# Shaping an antibody against a PRC-barrel protein

The target is a PRC-barrel domain-containing protein from a Euryarchaeota archaeon, and the sequence used here may be just one domain of it. Its binding site is mostly strands and loops, with hydrophobic side chains lying among charged ones.

Target sequence: MAKILAKNLTNKRVMLTDGSELGIVYNVIMESKTGELLYLMVKPNSFVDTSKYKNQDNYLLIPFNAVRAAKDYAIVDKKMMTGSDFD

The binder is an antibody Fv, made of VH and VL chains, which starts as: VH: QVQLVQSGAEVKKPGASVKVSCKASGYTFTNYLYTWVRQAPGQGLEWMGWIIAHDGGTNYAQRLQGRVTMTTDTSTSTAYMELRSLRSDDTAVYYCARKSLRPGSSDRKYGPPWGQGTLVTVSS VL: DIQMTQSPSSLSASVGDRVTITCRASQSIDDDLNWYQQKPGKAPKLLISAASSLQSGVPSRFSGSGSGTDFTLTISSLQPDDFATYYCQQPDVLSSTFGQGTKLEIK

Predicted starting complex, target first:
């Protein structure tokens, strides 16, 4: 896997595997102790209901392991975008 | 009325290129993704890829990577698919269809509408 | 890529028959499955999305079921207009795939 600058992830548009547009990558959240990438922090499009997704301060928090591709778009596995808090 | 109208049939020789157009009318062109699907004679449907009209982002089927280019012209509400280095097994009917970019349960489908199809024949 | 396998590849049936066509995905696709009908010389027509959601204007004799890997299209009482080829599709935007088709012919 080629190295990618985290700066280059910003401003990528975010699309789910069903073709829905969610928003634009604002930042990436990393676990400070391990260096593990945890989330994409995504500024949602105006028509997105953020209450359906994990969110913070009106940004969507998308699990980094849900990202399937990051070329022109960050394409995210819809199946990993559950809003369940019970896990 | 909402429709997609494709360019006419084409006959090409191996090694040439073809560019098929798909003109939208009756709705806002830039709100959609445009997918291309082809069907060889007597065969099933093969997904080729898509283009997003508002920013030109694309994704192509892996087996066509390097030979296909999809573009749009928003001033004419037209999507284009170009296939290069044509071979005889590229002979097919080529279809375009739109897909919504909005979240929701109905966002998974191609069309309606579909284009009427464009026959491309590759023969020496 | 997710492979989609339809069964049977062809079948003959009479008007009034109950017909079932199956589609199997090589891995779970939850309910992300579409069914299309195609007649010679025409573009595919969407019948069912999300495994079971009947499209507007499609007769109620068509129904779809399944989730995960195994899916079924059912025509409860075959009509003359239903003789066509049927395709399933998994529509993932990274790589969409169609089944190979099922040709339904008049007996």
């Amino acid at each position: 896997m080629a190295k990618i600058l985290a700066k280059n992830l910003t401003n990528k548009r975010v699309m789910l595997t069903d073709g829905s547009e969610l928003g634009i990558v604002y930042n990436v959240i990393m676990e400070s102790k391990t260096g593990e990438l945890l989330y994409l922090m995504v500024k949602p499009n105006s028509f997105v209901d953020t209450s359906k997704y994990k969110n913070q301060d009106n940004y969507l928090l998308i699990p980094f392991n849900a990202v399937r591709a990051a070329k022109d778009y960050a394409i995210v596995d819809k199946k990993m975008m559950t809003g369940s808090d019970f896990d | 009325q909402v429709q997609l109208v494709q360019s006419g049939a084409e006959v090409k020789k191996p090694g040439a290129s073809v560019k098929v157009s798909c003109k939208a009318s009756g709705y806002t062109f830039t709100n959609y993704l445009y997918t291309w699907v082809r069907q060889a004679p007597g065969q099933g449907l093969e997904w080729m890829g898509w283009i997003i009209a508002h920013d030109g982002g694309t994704n192509y089927a892996q087996r066509l990577q390097g030979r296909v280019t999809m573009t749009t012209d928003t001033s004419t509400s037209t999507a284009y698919m170009e296939l290069r280095s044509l071979r005889s097994d590229d002979t097919a009917v080529y279809y375009c269809a739109r897909k919504s970019l909005r979240p929701g349960s109905s966002d998974r489908k191609y069309g309606p509408p579909w284009g009427q199809g464009t026959l491309v024949t590759v023969s020496s | 890529d997710i492979q989609m396998t339809q069964s049977p590849s062809s079948l003959s049936a009479s008007v009034g028959d109950r017909v079932t066509i199956t589609c199997r995905a090589s891995q779970s696709i939850d309910d992300d499955l579409n069914w299309y009908q195609q007649k010679p010389g025409k573009a595919p027509k969407l019948l069912i999305s999300a495994a079971s959601s009947l499209q507007s204007g499609v007769p109620s004799r068509f129904s779809g079921s399944g989730s995960g890997t195994d899916f079924t299209l059912t025509i409860s009482s075959l009509q003359p207009d239903d003789f066509a080829t049927y395709y399933c599709q998994q529509p993932d935007v990274l790589s969409s795939t169609f089944g190979q088709g099922t040709k339904l012919e008049i007996k």

Numbering is sequential along each chain and follows no antibody scheme. At the start, CDR-H2 meets target R13, M15, E21 and Y73, while CDR-H3 lies along target D18, S20, E21 and F47. The VL loops reach target M15, T17, R68, I75 and K79.

Each trial alters the incumbent, the best design so far. All structures and effects on binding are a prediction model's estimates, presumably sensible but never measured.

## 1. What does VH L101N do?

The change is predicted to be neutral, so the starting design stays. Like leucine, asparagine rests against target E21 and makes a backbone-to-backbone hydrogen bond with it. It adds another hydrogen bond to that residue, but the extra polar contact brings no net gain.

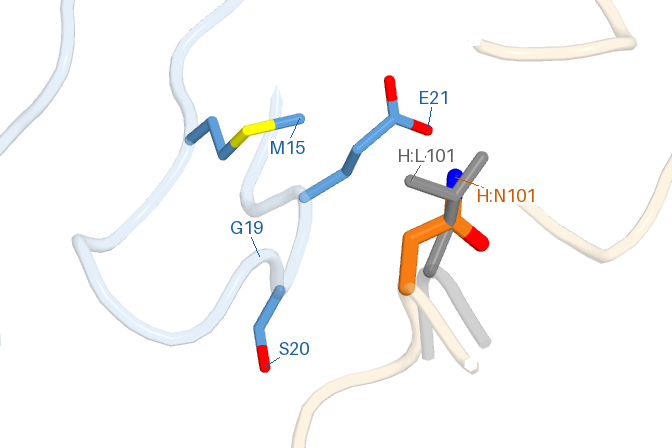
VH L101N near target M15, G19, S20 and E21, with the old side chain gray, the new one orange and target residues blue. These views use one predicted model apiece and draw its polar contacts as dashes; the text follows the consensus of the predictions, so the two can differ.

## 2. How does VH H54Y + R102L fare?

This pair is predicted to bind worse and is dropped. In the incumbent, VH H54 touches target R13 and hydrogen-bonds to target E21, while VH R102 lies against target F47. The variant cannot be placed reliably, so its contacts are unknown, and either change could be responsible.

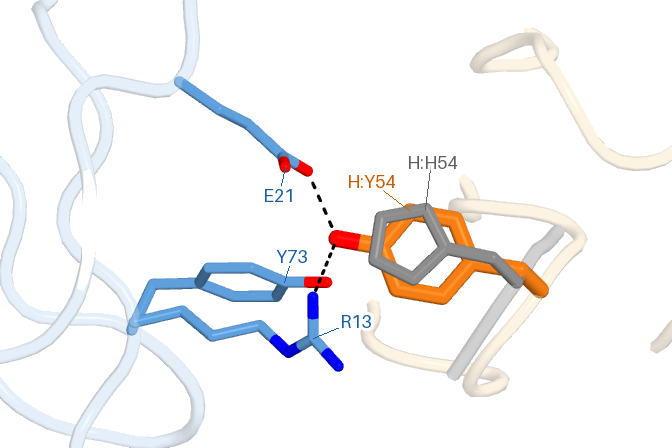
VH H54Y beside target R13, E21 and Y73.

## 3. What happens with VL I29S + D32Y?

Predicted affinity holds level, and neither change is kept. VL position 29 has no steady target contact either way. VL D32 forms a salt bridge with target K79, whereas tyrosine leans on target D18 and hydrogen-bonds to its backbone. One interaction may compensate for the other.

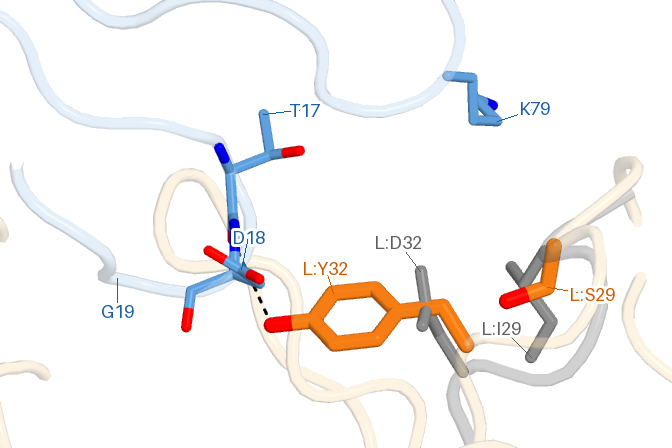
VL I29S + D32Y with target T17, D18, G19 and K79.

## 4. What is the effect of VH D107H?

It is predicted to be neutral, leaving the incumbent in place. The CDR-H3 aspartate only grazes target D18 and S20; histidine settles against both and hydrogen-bonds to D18. Meanwhile VH H54 stops packing against target E21, which may cancel any benefit.

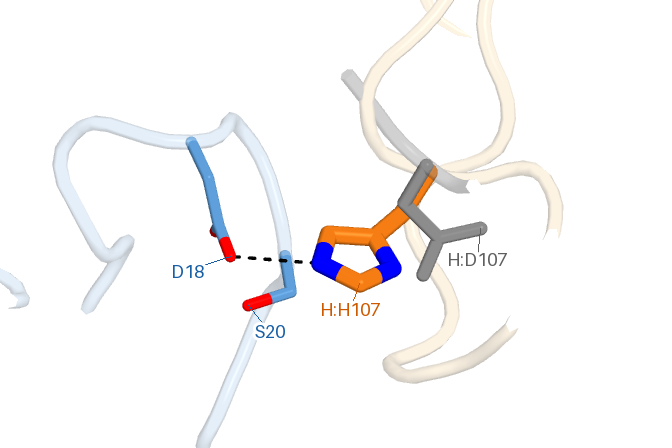
VH D107H next to target D18 and S20.

## 5. What comes of VH G57H + VH S106D + VL D32T?

Predicted affinity rises, and all three changes enter the new incumbent. VH G57 hardly reaches target D72 and Y73, but histidine supplies a ring that packs against both. VH position 106 still has no steady contact. VL T32 gives up the salt bridge to target K79, and VL V93 gains contact with target D18.

The histidine's packing is a plausible source of the gain, though this trial cannot separate the three changes.

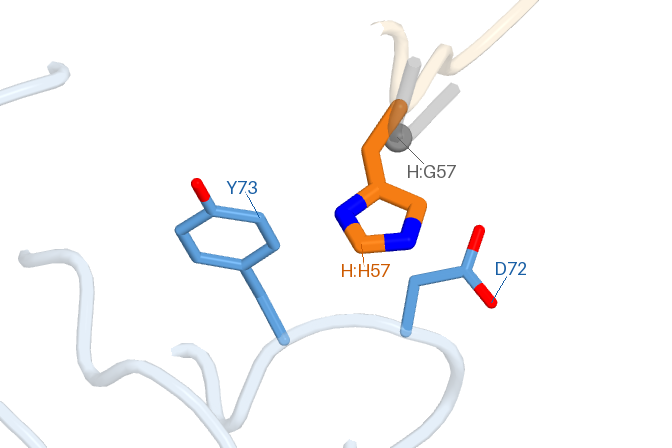
VH G57H alongside target D72 and Y73.

## 6. How does VH L101G + R102L compare?

It is a far poorer predicted binder and is discarded. The original CDR-H3 residues contact target E21 and F47, respectively, and the variant has no dependable pose. Glycine may loosen the backbone that pairs with target E21, or leucine may be a poor substitute for arginine against an aromatic ring.

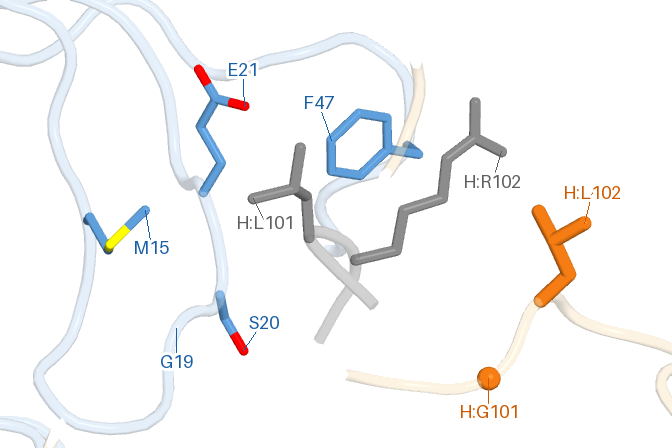
VH L101G + R102L laid onto the incumbent's pose, near target M15, E21 and F47.

## 7. What about VH N59Y + VL V93H?

Predicted affinity falls sharply, so the incumbent stands. VH N59 only brushes target K71, while VL V93 sits against target T17 and D18 and shares a backbone hydrogen bond with T17. The larger rings may crowd the interface, but the variant's placement is too uncertain to tell.

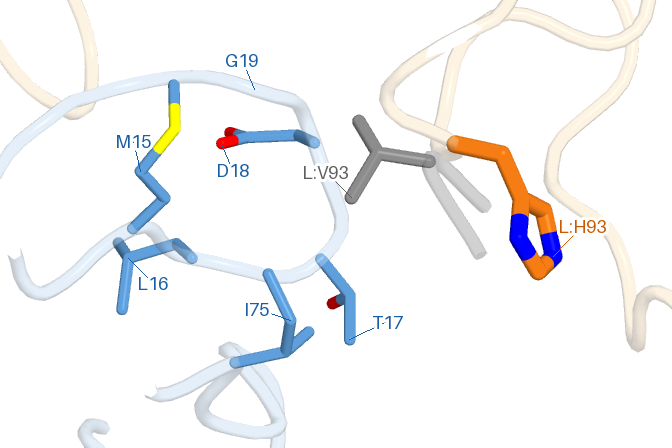
VL V93H among target M15, T17, D18 and I75.

## 8. What does VL D92I do?

This change is predicted to be deleterious and is not kept. The CDR-L3 aspartate packs against target T17, which isoleucine scarcely reaches. New contacts elsewhere, from VH P103 to target E21 and VL V93 to target G19, do not rescue the design. A small polar residue may suit this spot better than a branched hydrocarbon.

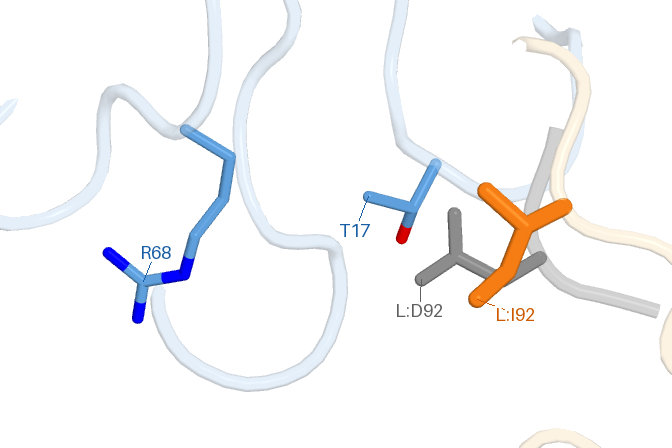
VL D92I near target T17 and R68.

## 9. How does VL D92Y fare?

The variant is predicted to bind far worse and is set aside. Where aspartate rests on target T17, tyrosine leaves no trustworthy pose to inspect. Both replacements at this position add bulk and remove a negative charge, so size, charge or both may matter.

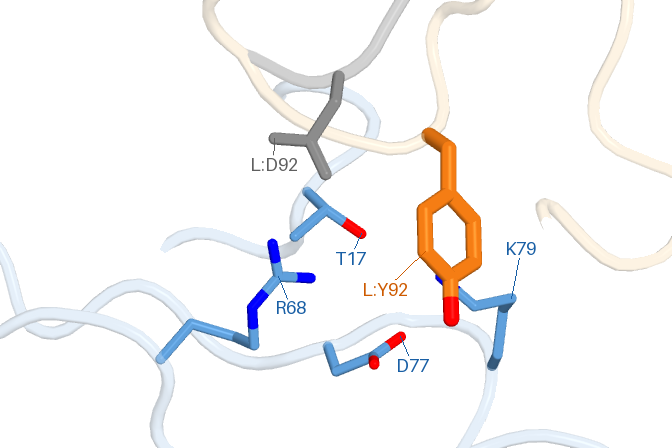
VL D92Y laid onto the incumbent's pose, with target T17, R68, D77 and K79.

## 10. What happens with VH H54Y + K99R + R102L?

The combination is predicted to be strongly deleterious, and the incumbent remains. VH K99 hydrogen-bonds to the backbone of target D18, VH H54 engages target R13 and E21, and VH R102 meets target F47. The replacements' contacts cannot be read with confidence. Every variant carrying VH R102L has lost ground, but none tests it alone.

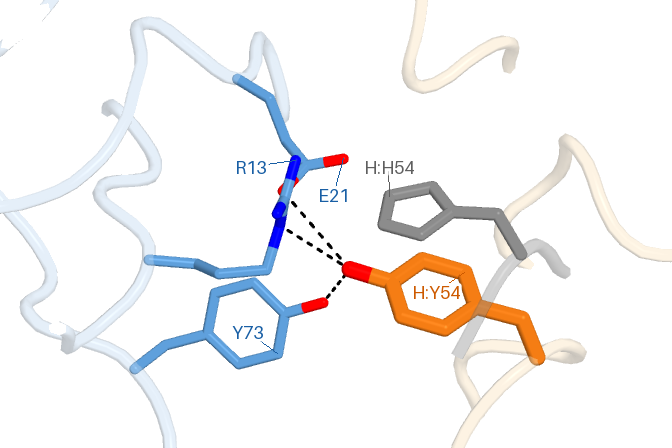
VH H54Y with target R13, E21 and Y73.

## 11. What is the effect of VH L101I?

This variant is a better predicted binder and becomes the incumbent. Isoleucine keeps leucine's backbone hydrogen bond and packing with target E21, so the contacts do not explain the gain. Branching closer to the backbone might favor an extended conformation beside the target strand, but that is conjecture.

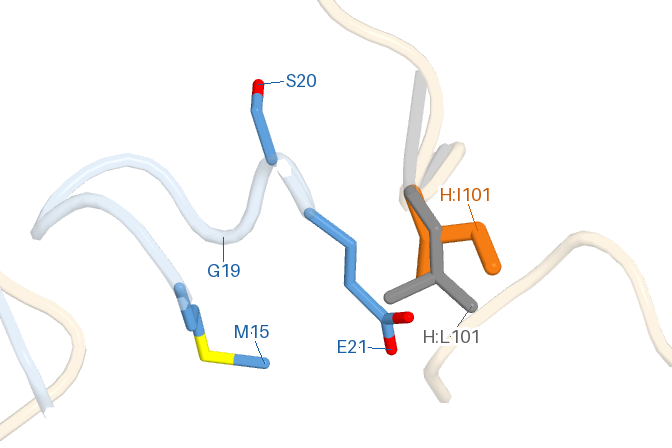
VH L101I beside target M15, G19, S20 and E21.

## 12. What comes of VH D55L?

Predicted affinity falls, and aspartate stays. It forms a salt bridge with target R13 and a hydrogen bond with target Y73; leucine touches both but can make neither bond. Neighboring VH H54 also loses its contacts with target R13 and E21. This part of CDR-H2 appears to depend on a polar network.

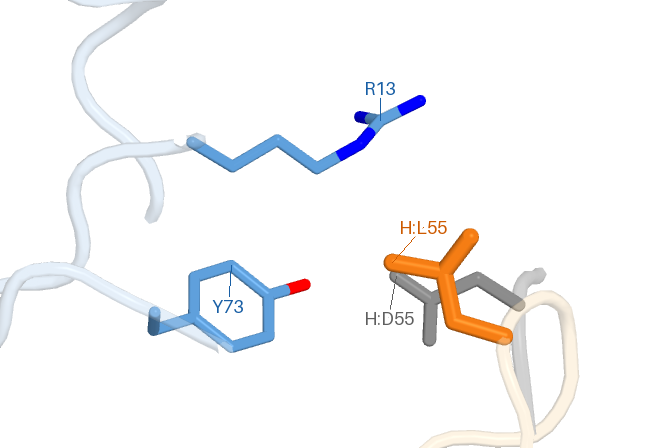
VH D55L near target R13 and Y73.

## 13. How does VH H57D compare?

It is predicted to bind much worse, so histidine is retained. Histidine packs against target D72 and Y73, while aspartate keeps only Y73. Repulsion from target D72 is a likely cause, and VH D55 also ends up near the like charge of target E21. The result supports a role for the histidine introduced in trial 5.

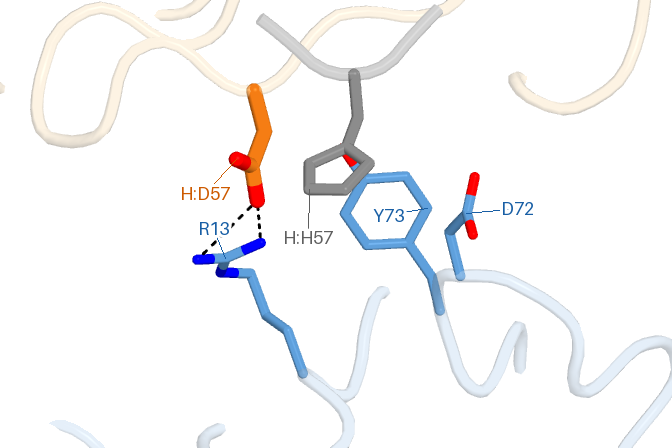
VH H57D with target R13, D72 and Y73.

## 14. What about VH I52V + D55N?

The pair is predicted to be beneficial, and both changes are carried forward. The smaller VH V52 still touches target Y73 but lets go of target M15. VH N55 loses the salt bridge to target R13 and the packing against target Y73, yet keeps its hydrogen bond to that tyrosine.

Alongside trial 12, this suggests that hydrogen bonding matters more than charge at VH position 55. Removing a negative charge near target E21 may also help, although neither change can be credited alone.

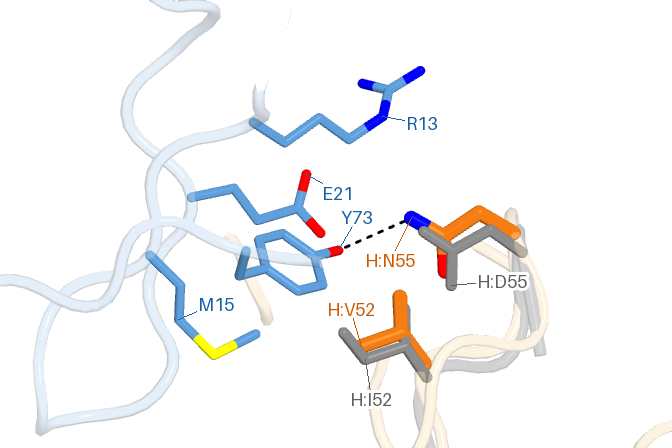
VH I52V + D55N among target R13, M15, E21 and Y73.

## 15. What does VL I29F do?

Predicted affinity is about the same, and the change is not adopted. Both isoleucine and phenylalanine merely skim target K79. VL V93 picks up a contact with target M15 to no evident advantage. As in trial 3, this CDR-L1 position seems peripheral.

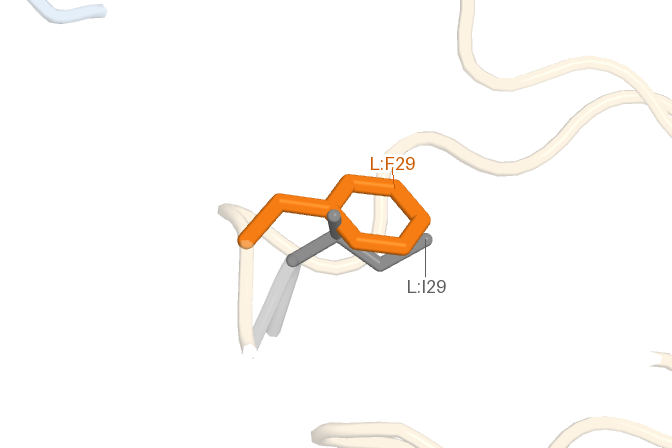
VL I29F, with no target residue close enough to be drawn.

## 16. How does VH W50F + VL L94S fare?

This is a much poorer predicted binder, and both changes are dropped. VH F50 still meets target M15, as tryptophan does, though with a smaller ring. VL L94 spans target R68 and I75, but serine reaches only I75. VH P103 also loses contact with target V48. Reduced hydrophobic coverage may explain the loss, with each change's share unknown.

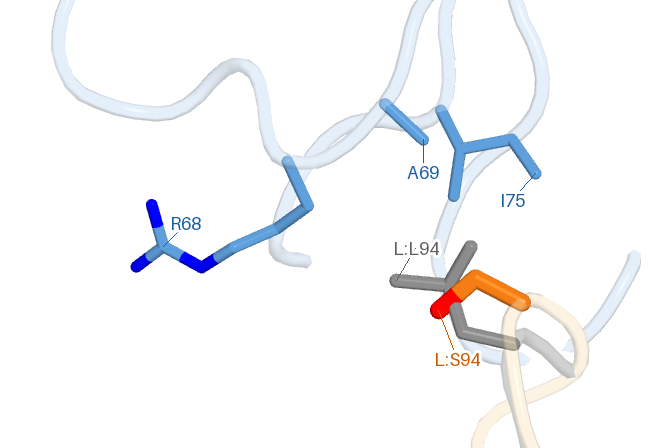
VL L94S beside target R68, A69 and I75.

## 17. What happens with VL V93F?

Predicted affinity falls steeply, so valine stays. Phenylalanine preserves the backbone hydrogen bond with target T17 and the packing against T17 and D18, and even adds target G19. These contacts do not account for the drop. A ring may fit awkwardly against this target loop, which would also agree with trial 7.

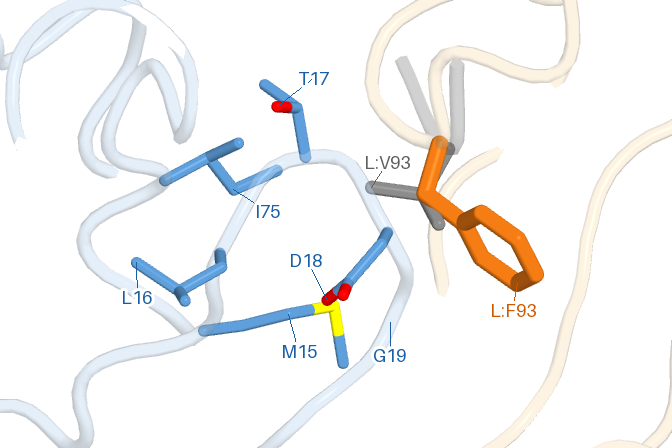
VL V93F near target M15, T17, D18, G19 and I75.

## 18. What is the effect of VH I101L?

Restoring leucine is predicted to be neutral, and the incumbent keeps isoleucine. Both pack against target E21 and hydrogen-bond to its backbone. The advantage seen in trial 11 may therefore depend on the surrounding sequence or reflect variation between predictions.

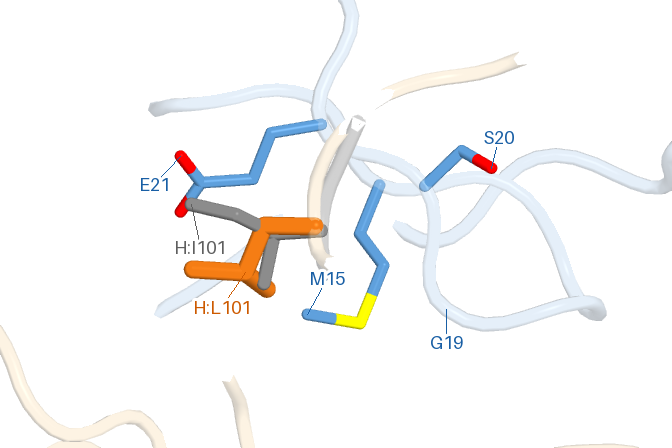
VH I101L with target M15, G19, S20 and E21.

## The resulting design

The best design is the one from trial 14, carrying VH I52V + D55N + G57H + L101I + S106D and VL D32T. It is predicted to bind far better than the start, and its interface is modelled with moderate confidence.

Final sequence: VH: QVQLVQSGAEVKKPGASVKVSCKASGYTFTNYLYTWVRQAPGQGLEWMGWIVAHNGHTNYAQRLQGRVTMTTDTSTSTAYMELRSLRSDDTAVYYCARKSIRPGSDDRKYGPPWGQGTLVTVSS VL: DIQMTQSPSSLSASVGDRVTITCRASQSIDDTLNWYQQKPGKAPKLLISAASSLQSGVPSRFSGSGSGTDFTLTISSLQPDDFATYYCQQPDVLSSTFGQGTKLEIK

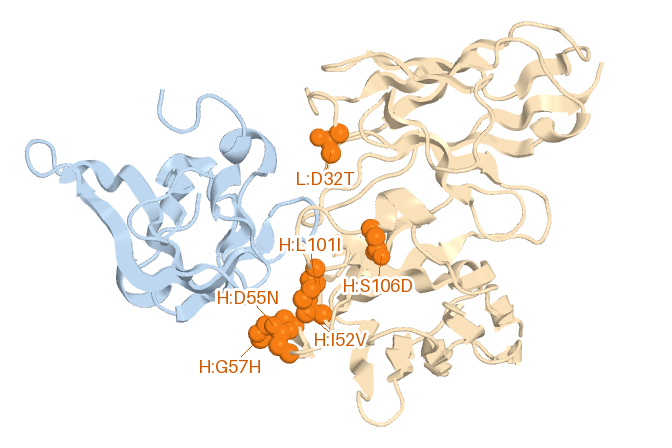
The whole final complex, with the target pale blue, the binder pale orange and side chains that differ from the start as orange spheres.

## What this target wants from a binder

In CDR-H2, the predictions favor polar side chains that can hydrogen-bond: VH H54 to target E21, VH N55 to target Y73, and VH H57 to target D72, with its ring also against Y73. Beside them, the large aromatic VH W50 covers target M15.

Backbone hydrogen bonds join VH position 101 to target E21 and VL position 93 to target T17. The former accepts isoleucine, leucine or asparagine, with an uncertain edge for isoleucine, while the latter does best with compact valine, next to the small, acidic VL D92. VH R102 and P103 cover target F47, and hydrophobic VL L94 covers target R68 and I75. Keeping VH W50, H54 and R102 and VL L94 looks prudent, though the evidence comes from combined changes.

The predictions argue against aspartate at VH 57, leucine at VH 55, bulky hydrophobic residues at VL 92 and rings at VL 93. The starting salt bridges to target R13 and K79 appear dispensable, and extra contacts alone do not ensure higher predicted affinity. The favored binder pairs with the target's backbone and surrounds it with side chains of matching size and polarity.